Q: The target is a DoxX family protein from Mycobacteriaceae: MTDAAENTDGKKGLLAGIGLTLAGLAHFIKPDLFTGITATAFPQDIDKHLKVNGSIETALGVGLIVPPTRKVATIGVLGYVLYLVANVARNR

The starting binder is a nanobody, numbered sequentially along its chain: QVQLVESGGGSVQAGGSLRLSCAASGVDRSIAYLGWFRQAPGKQREFVAAIFIALGITYYADSVKGRFTITRDNAKNTMYLQMDSLKPEDTAVYYCNAERAILPNPELDYWGQGTQVTVSS

Where do they meet?

A: On a mostly helical, hydrophobic stretch of the target that includes Leu15, Leu22 and Ala26, with Lys11 and Lys12 at one end. All structures and outcomes here come from computation, not experiment.

Q: The first variant combines p.Tyr33Thr and p.Leu34Met. In the binder's CDR1, Tyr33 hydrogen-bonds to target Lys12 and rests on Leu15, while Leu34 has no steady contact. How does the interaction change?

A: The predicted interaction is greatly diminished, with no reliable pose, so the start stays. Losing the ring may be responsible, but the changes come together.

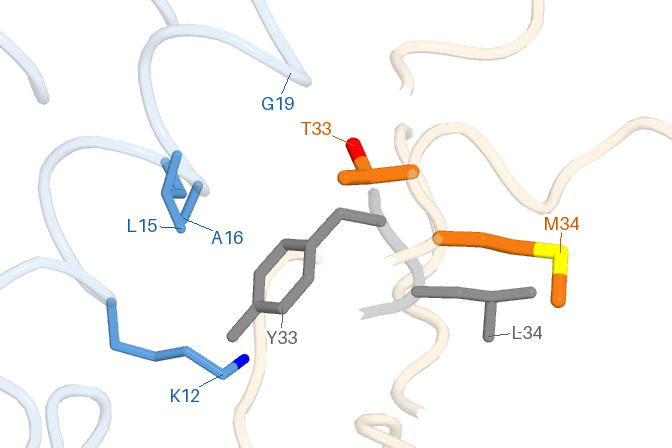
Changes p.Tyr33Thr and p.Leu34Met near target Lys12 and Leu15, with old side chains gray, new ones orange and target residues blue. Dashes in these pictures mark polar contacts in a single prediction; the text counts only contacts that most of the models share.

Q: Take p.Asn97Asp, p.Ala101Met and p.Ile102Met in CDR3. Asn97 hydrogen-bonds to target Lys12, Ala101 lacks steady contact, and Ile102 grazes Leu20, Glu57 and Val81. What happens to affinity?

A: Predicted affinity rises, making this the best design so far. Asp97 forms a salt bridge with target Lys12, Met101 lies against Leu20 and Ala23, and Met102 against Leu20, Val77, Tyr80 and Val81. Charge pairing and longer hydrophobic side chains could both contribute.

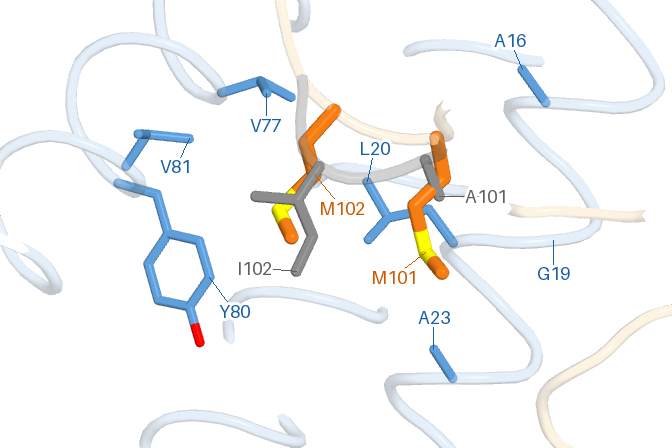
Changes p.Ile102Met and p.Ala101Met near target Leu20, Ala23 and Val81.

Q: Are p.Phe52Asn and p.Met102Ile harmful or helpful? Phe52, in CDR2, covers target Leu15, Ile18, Gly19 and Leu22, and Met102 has those new contacts.

A: Very harmful in the prediction, leaving no credible pose. Polar asparagine probably suits that greasy patch poorly, though the reversion at 102 may share the blame.

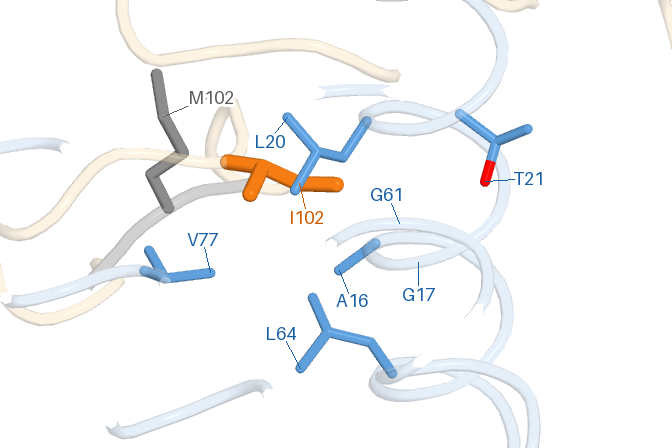
Change p.Met102Ile, overlaid on the earlier pose, near target Leu20 and Val77.

Q: CDR2's Leu55 sits on target Leu22 and Ala26. Is p.Leu55Phe tolerated?

A: No, predicted affinity is lost. The ring also reaches target Ile29 and Lys30, but binder Ala54 leaves Ala23, and binder Arg29 trades Ile37 for a hydrogen bond to Leu33's backbone. The bulk may unsettle its neighbors.

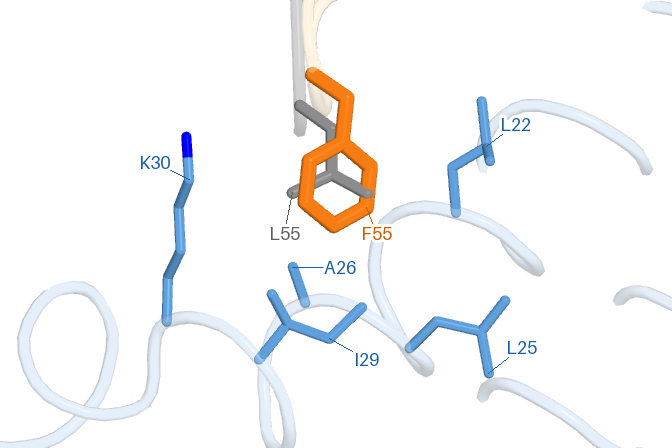
Change p.Leu55Phe near target Leu22, Ala26 and Ile29.

Q: Does p.Tyr33Ser, removing the tyrosine from target Lys12 and Leu15, reduce affinity?

A: Yes, it reduces predicted affinity. Serine loses the hydrogen bond and only brushes Leu15, probably being too short to replace the ring.

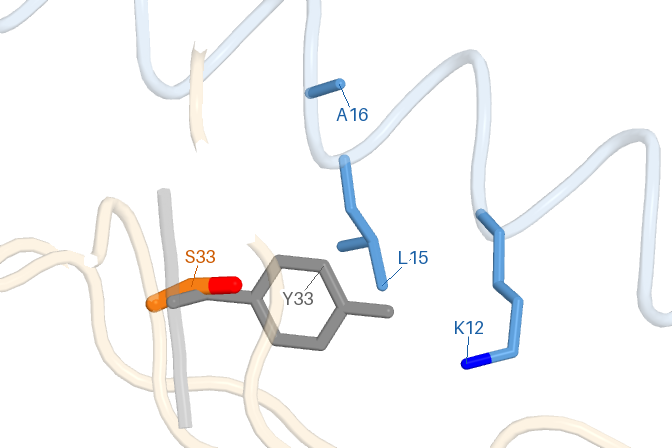
Change p.Tyr33Ser near target Lys12 and Leu15.

Q: How do p.Leu55Arg, p.Leu103Glu and p.Asn105Met alter the interaction? Leu55 meets target Leu22 and Ala26, CDR3's Leu103 meets Val81, and Asn105 has no steady partner.

A: The modelled interaction is much weaker. Arg55 keeps only target Leu22, and neither Glu103 nor Met105 holds a contact. Charged side chains likely fit these hydrophobic spots badly.

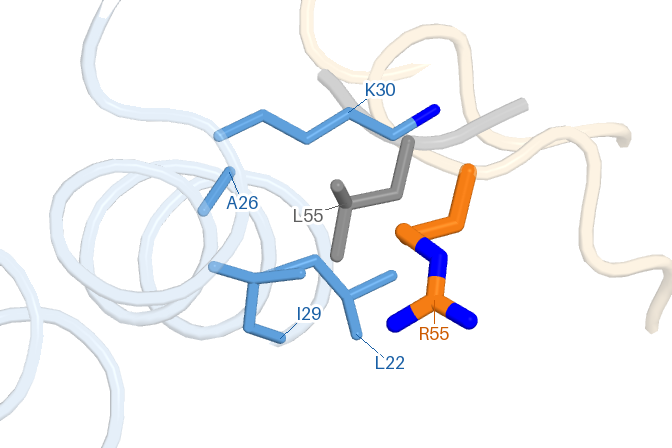
Change p.Leu55Arg near target Leu22 and Ala26.

Q: What about p.Phe52Ile, p.Leu55Phe and p.Asp109Thr? The first two positions flank target Leu22, and CDR3's Asp109 forms a salt bridge with Lys12.

A: Predicted affinity falls sharply, and no dependable pose emerges. Phe55 is already unfavorable alone; the other changes' shares are unknown.

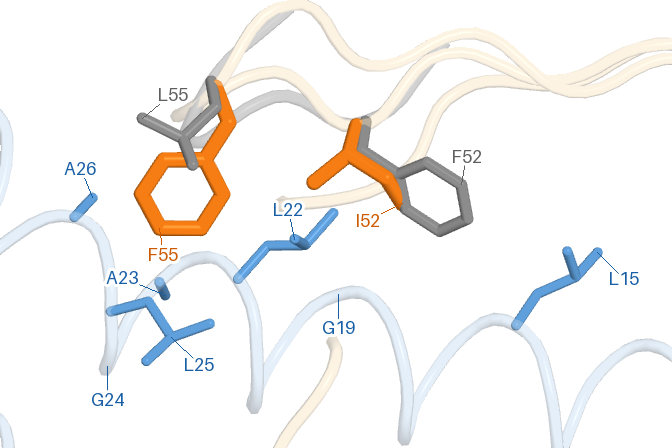
Changes p.Leu55Phe and p.Phe52Ile, overlaid on the earlier pose, near target Leu15 and Leu22.

Q: Do p.Arg29Pro, p.Ala32Pro and p.Tyr59Lys help or harm? In CDR1, Arg29 touches target Phe34 and Ile37 and pairs with Glu57, while Ala32 skims Leu15, Ala16 and Gly19. CDR2's Tyr59 rests on Leu15.

A: They are predicted to harm, and the pose shifts. Pro32 settles on target Ala16 and Gly19, but Pro29 loses contact and Lys59 scarcely reaches Leu15. The prolines may reshape the loop.

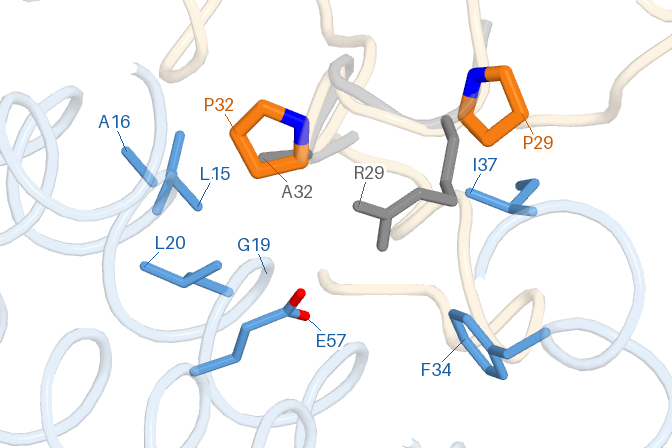
Changes p.Ala32Pro and p.Arg29Pro near target Ala16, Gly19 and Phe34.

Q: Is p.Asp109Ser tolerated, given that aspartate's salt bridge to target Lys12?

A: Yes, predicted affinity even improves, and this becomes the best design so far. Serine hardly touches target Lys12, which gains a hydrogen bond to binder Ala98's backbone and loses the one to Tyr33. With binder Asp97 and Glu99 already there, a third acid may be surplus.

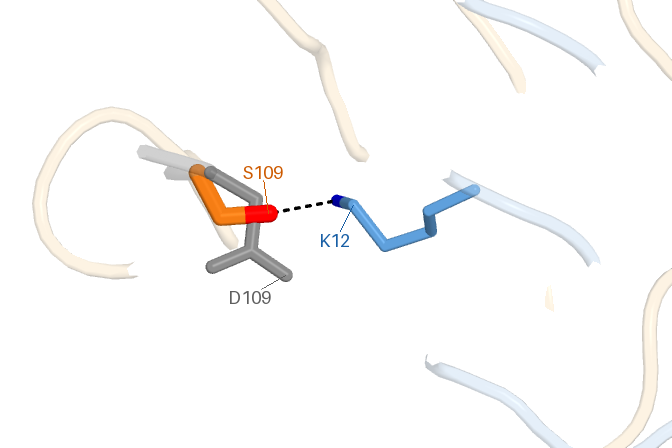
Change p.Asp109Ser beside target Lys12.

Q: Arg29 now only grazes target Leu33 and Ile37, and CDR3's Tyr110 grazes Lys12. Do p.Arg29Leu and p.Tyr110Gln reduce affinity?

A: No, they raise predicted affinity, and both are carried forward. Leu29 nestles against target Leu33 and Phe34, while Gln110 has no steady contact. The hydrophobic match is a plausible cause, though neither change is isolated.

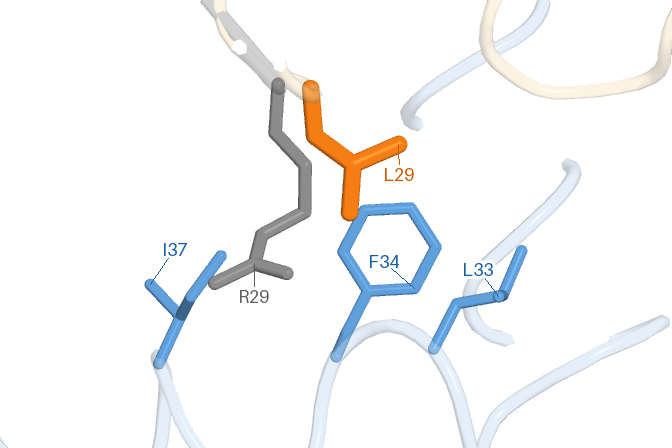
Change p.Arg29Leu near target Leu33, Phe34 and Ile37.

Q: Tyr33 still lies on target Leu15. How does p.Tyr33Pro alter the interaction?

A: It is severely diminished in the model, with no trustworthy pose. Proline removes the aromatic ring and may also strain the backbone.

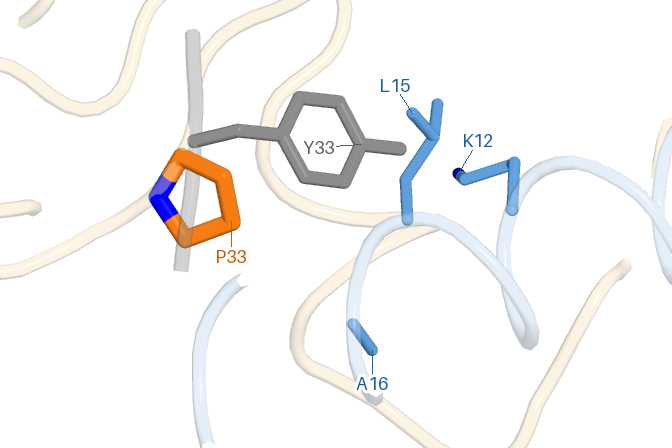
Change p.Tyr33Pro, overlaid on the earlier pose, near target Lys12 and Leu15.

Q: Ser109 lightly touches target Lys12. What does p.Ser109Tyr do to affinity?

A: Predicted affinity drops steeply, and the pose becomes uncertain. There may be too little room for a ring beside that lysine.

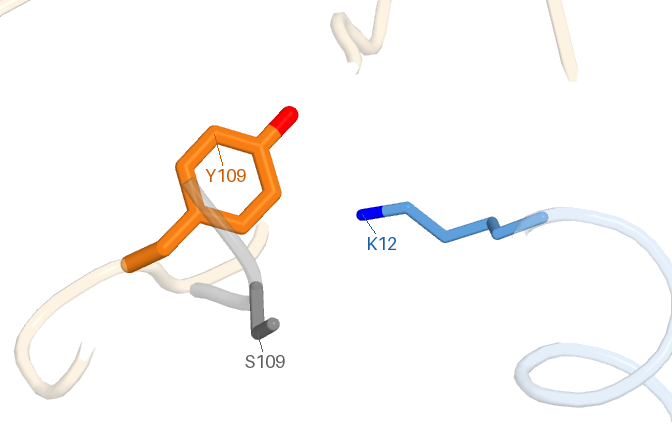
Change p.Ser109Tyr, overlaid on the earlier pose, beside target Lys12.

Q: Is p.Tyr33Thr alone, replacing the ring on target Leu15, harmful or helpful?

A: Strongly harmful by prediction, with no reliable pose. Tyr33 has already lost its hydrogen bond, so the ring's packing seems to be what matters. The contacts don't explain why serine's earlier loss is milder.

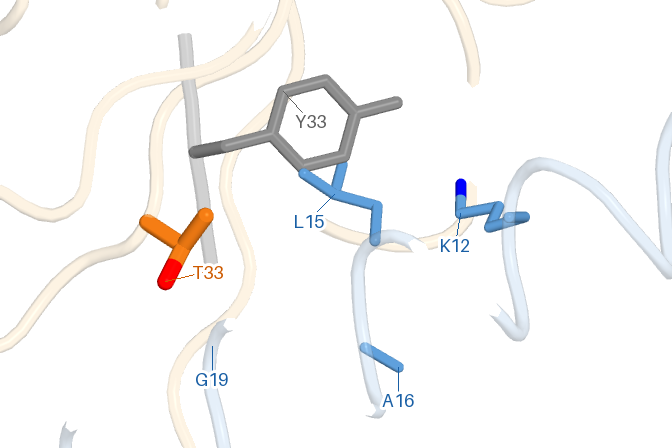
Change p.Tyr33Thr near target Leu15 and Ala16.

Q: CDR2's Ala54 touches target Ala23. Is p.Ala54Ser tolerated?

A: Yes, with predicted affinity about unchanged, so the best design so far keeps alanine. Serine holds the same contact, presumably because it is similarly small.

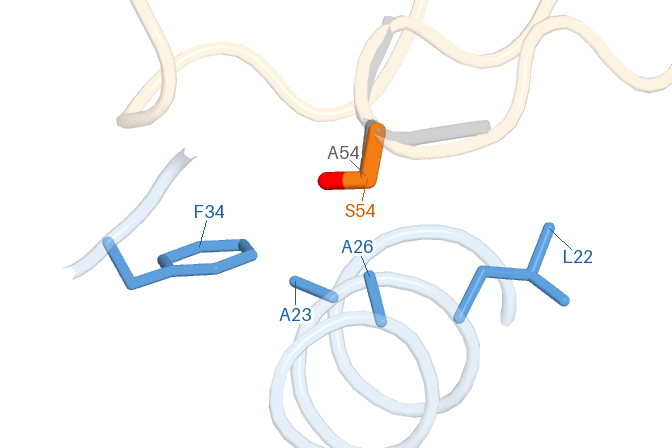
Change p.Ala54Ser near target Ala23.

Q: Do p.Leu55Gly and p.Tyr59Leu reduce affinity? Leu55 covers target Leu22 and Ala26, and Tyr59 covers Leu15.

A: Yes, predicted affinity declines. Gly55 loses contact, and Leu59 only skims target Leu15 and Ile18. Both probably leave hydrophobic surface uncovered.

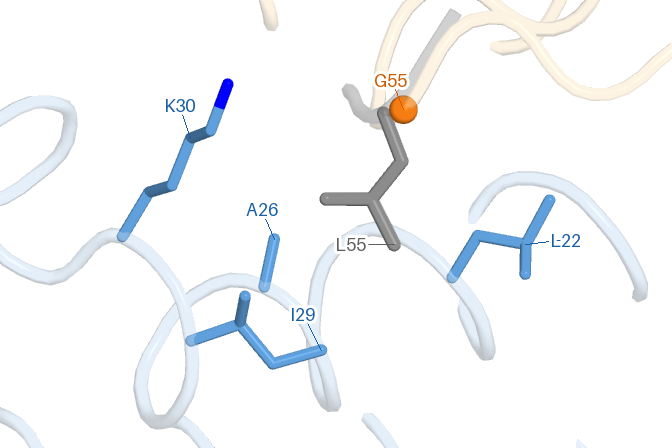
Change p.Leu55Gly near target Leu22 and Ala26.

Q: CDR3's Glu99 lies against target Lys12 and forms a salt bridge with it. How does p.Glu99Ile alter the interaction?

A: The predicted interaction is far weaker, without a credible pose. A branched hydrophobic side chain is likely a poor neighbor for the lysine's charge.

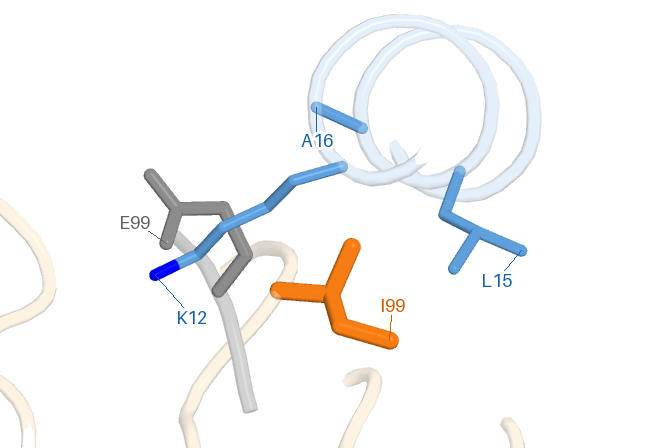
Change p.Glu99Ile near target Lys12.

Q: What follows from p.Phe52Asn, p.Leu55Ile and p.Glu99Gly? Phe52 spans target Leu15 to Leu22, Leu55 meets Leu22 and Ala26, and Glu99 pairs with Lys12.

A: Predicted affinity plunges, and no pose is dependable. Losing both a ring and an acid may explain it, but the effects can't be separated.

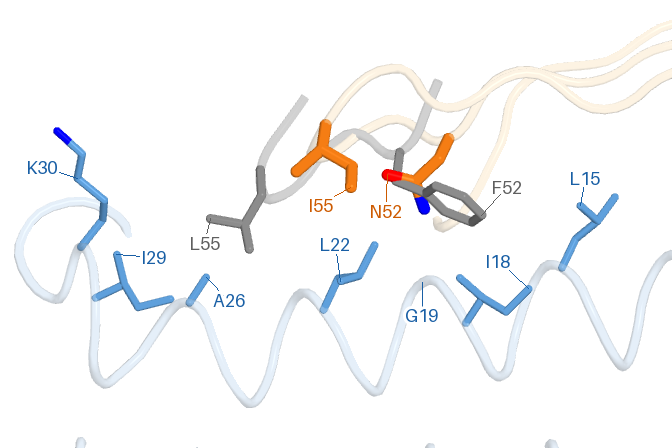
Changes p.Phe52Asn and p.Leu55Ile near target Leu15, Ile18 and Leu22.

Q: Is p.Glu99Asp, shortening that partner of target Lys12, harmful or helpful?

A: Neither; it is predicted to be roughly neutral, and glutamate stays. Aspartate touches Lys12 without the salt bridge, so a nearby negative charge may suffice.

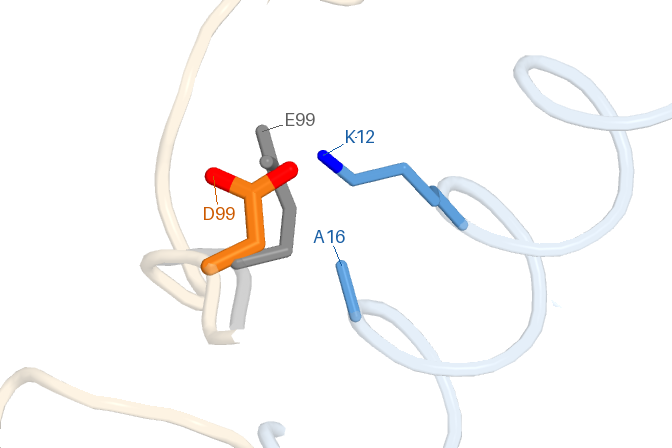
Change p.Glu99Asp near target Lys12 and Ala16.

Q: Are p.Tyr33His, p.Phe52Trp and p.Leu55Ser tolerated? The original residues together cover target Leu15, Ile18, Gly19, Leu22 and Ala26.

A: No, much predicted affinity is lost, along with any convincing pose. Tryptophan may crowd the helix while histidine and serine cover less of it.

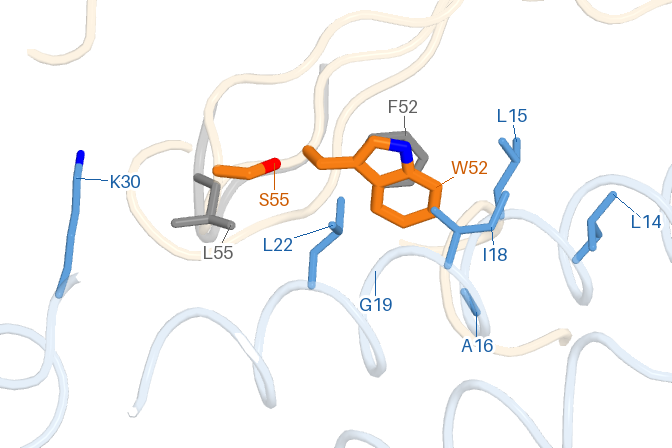
Changes p.Phe52Trp and p.Leu55Ser, overlaid on the earlier pose, near target Leu15 and Leu22.

Q: Which design is best overall?

A: The one carrying p.Arg29Leu, p.Asn97Asp, p.Ala101Met, p.Ile102Met, p.Asp109Ser and p.Tyr110Gln, with a confidently modelled interface and predicted binding far better than the start's: QVQLVESGGGSVQAGGSLRLSCAASGVDLSIAYLGWFRQAPGKQREFVAAIFIALGITYYADSVKGRFTITRDNAKNTMYLQMDSLKPEDTAVYYCDAERMMLPNPELSQWGQGTQVTVSS

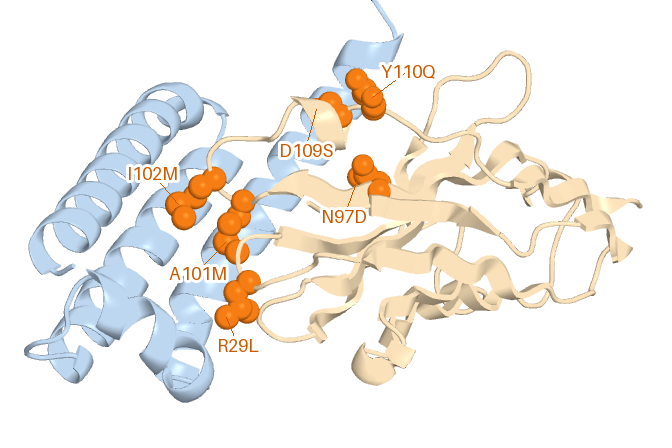
The final complex, with the target pale blue, the binder pale orange and side chains that differ from the start as orange spheres.

Q: What does this target want from a binder?

A: The predictions favor hydrophobic cover along the helix. Binder Tyr33, Phe52 and Tyr59, with framework Phe37 and Phe47, surround target Leu15, and a medium-sized Leu55 and small residue 54 continue toward Ala26. The best design extends this cover with Met101, Met102 and Leu103 around target Leu20 and Val81, and Leu29 on Leu33 and Phe34, though these are never changed singly.

Around target Lys12, the predictions favor acids at binder positions 97 and 99 and a small serine at 109. They disfavor losing the tyrosine at 33, a hydrophobic residue at 99, and a bulky ring at 55 or 109. Less certainly, they disfavor replacing Phe52 or putting charges on the hydrophobic patches.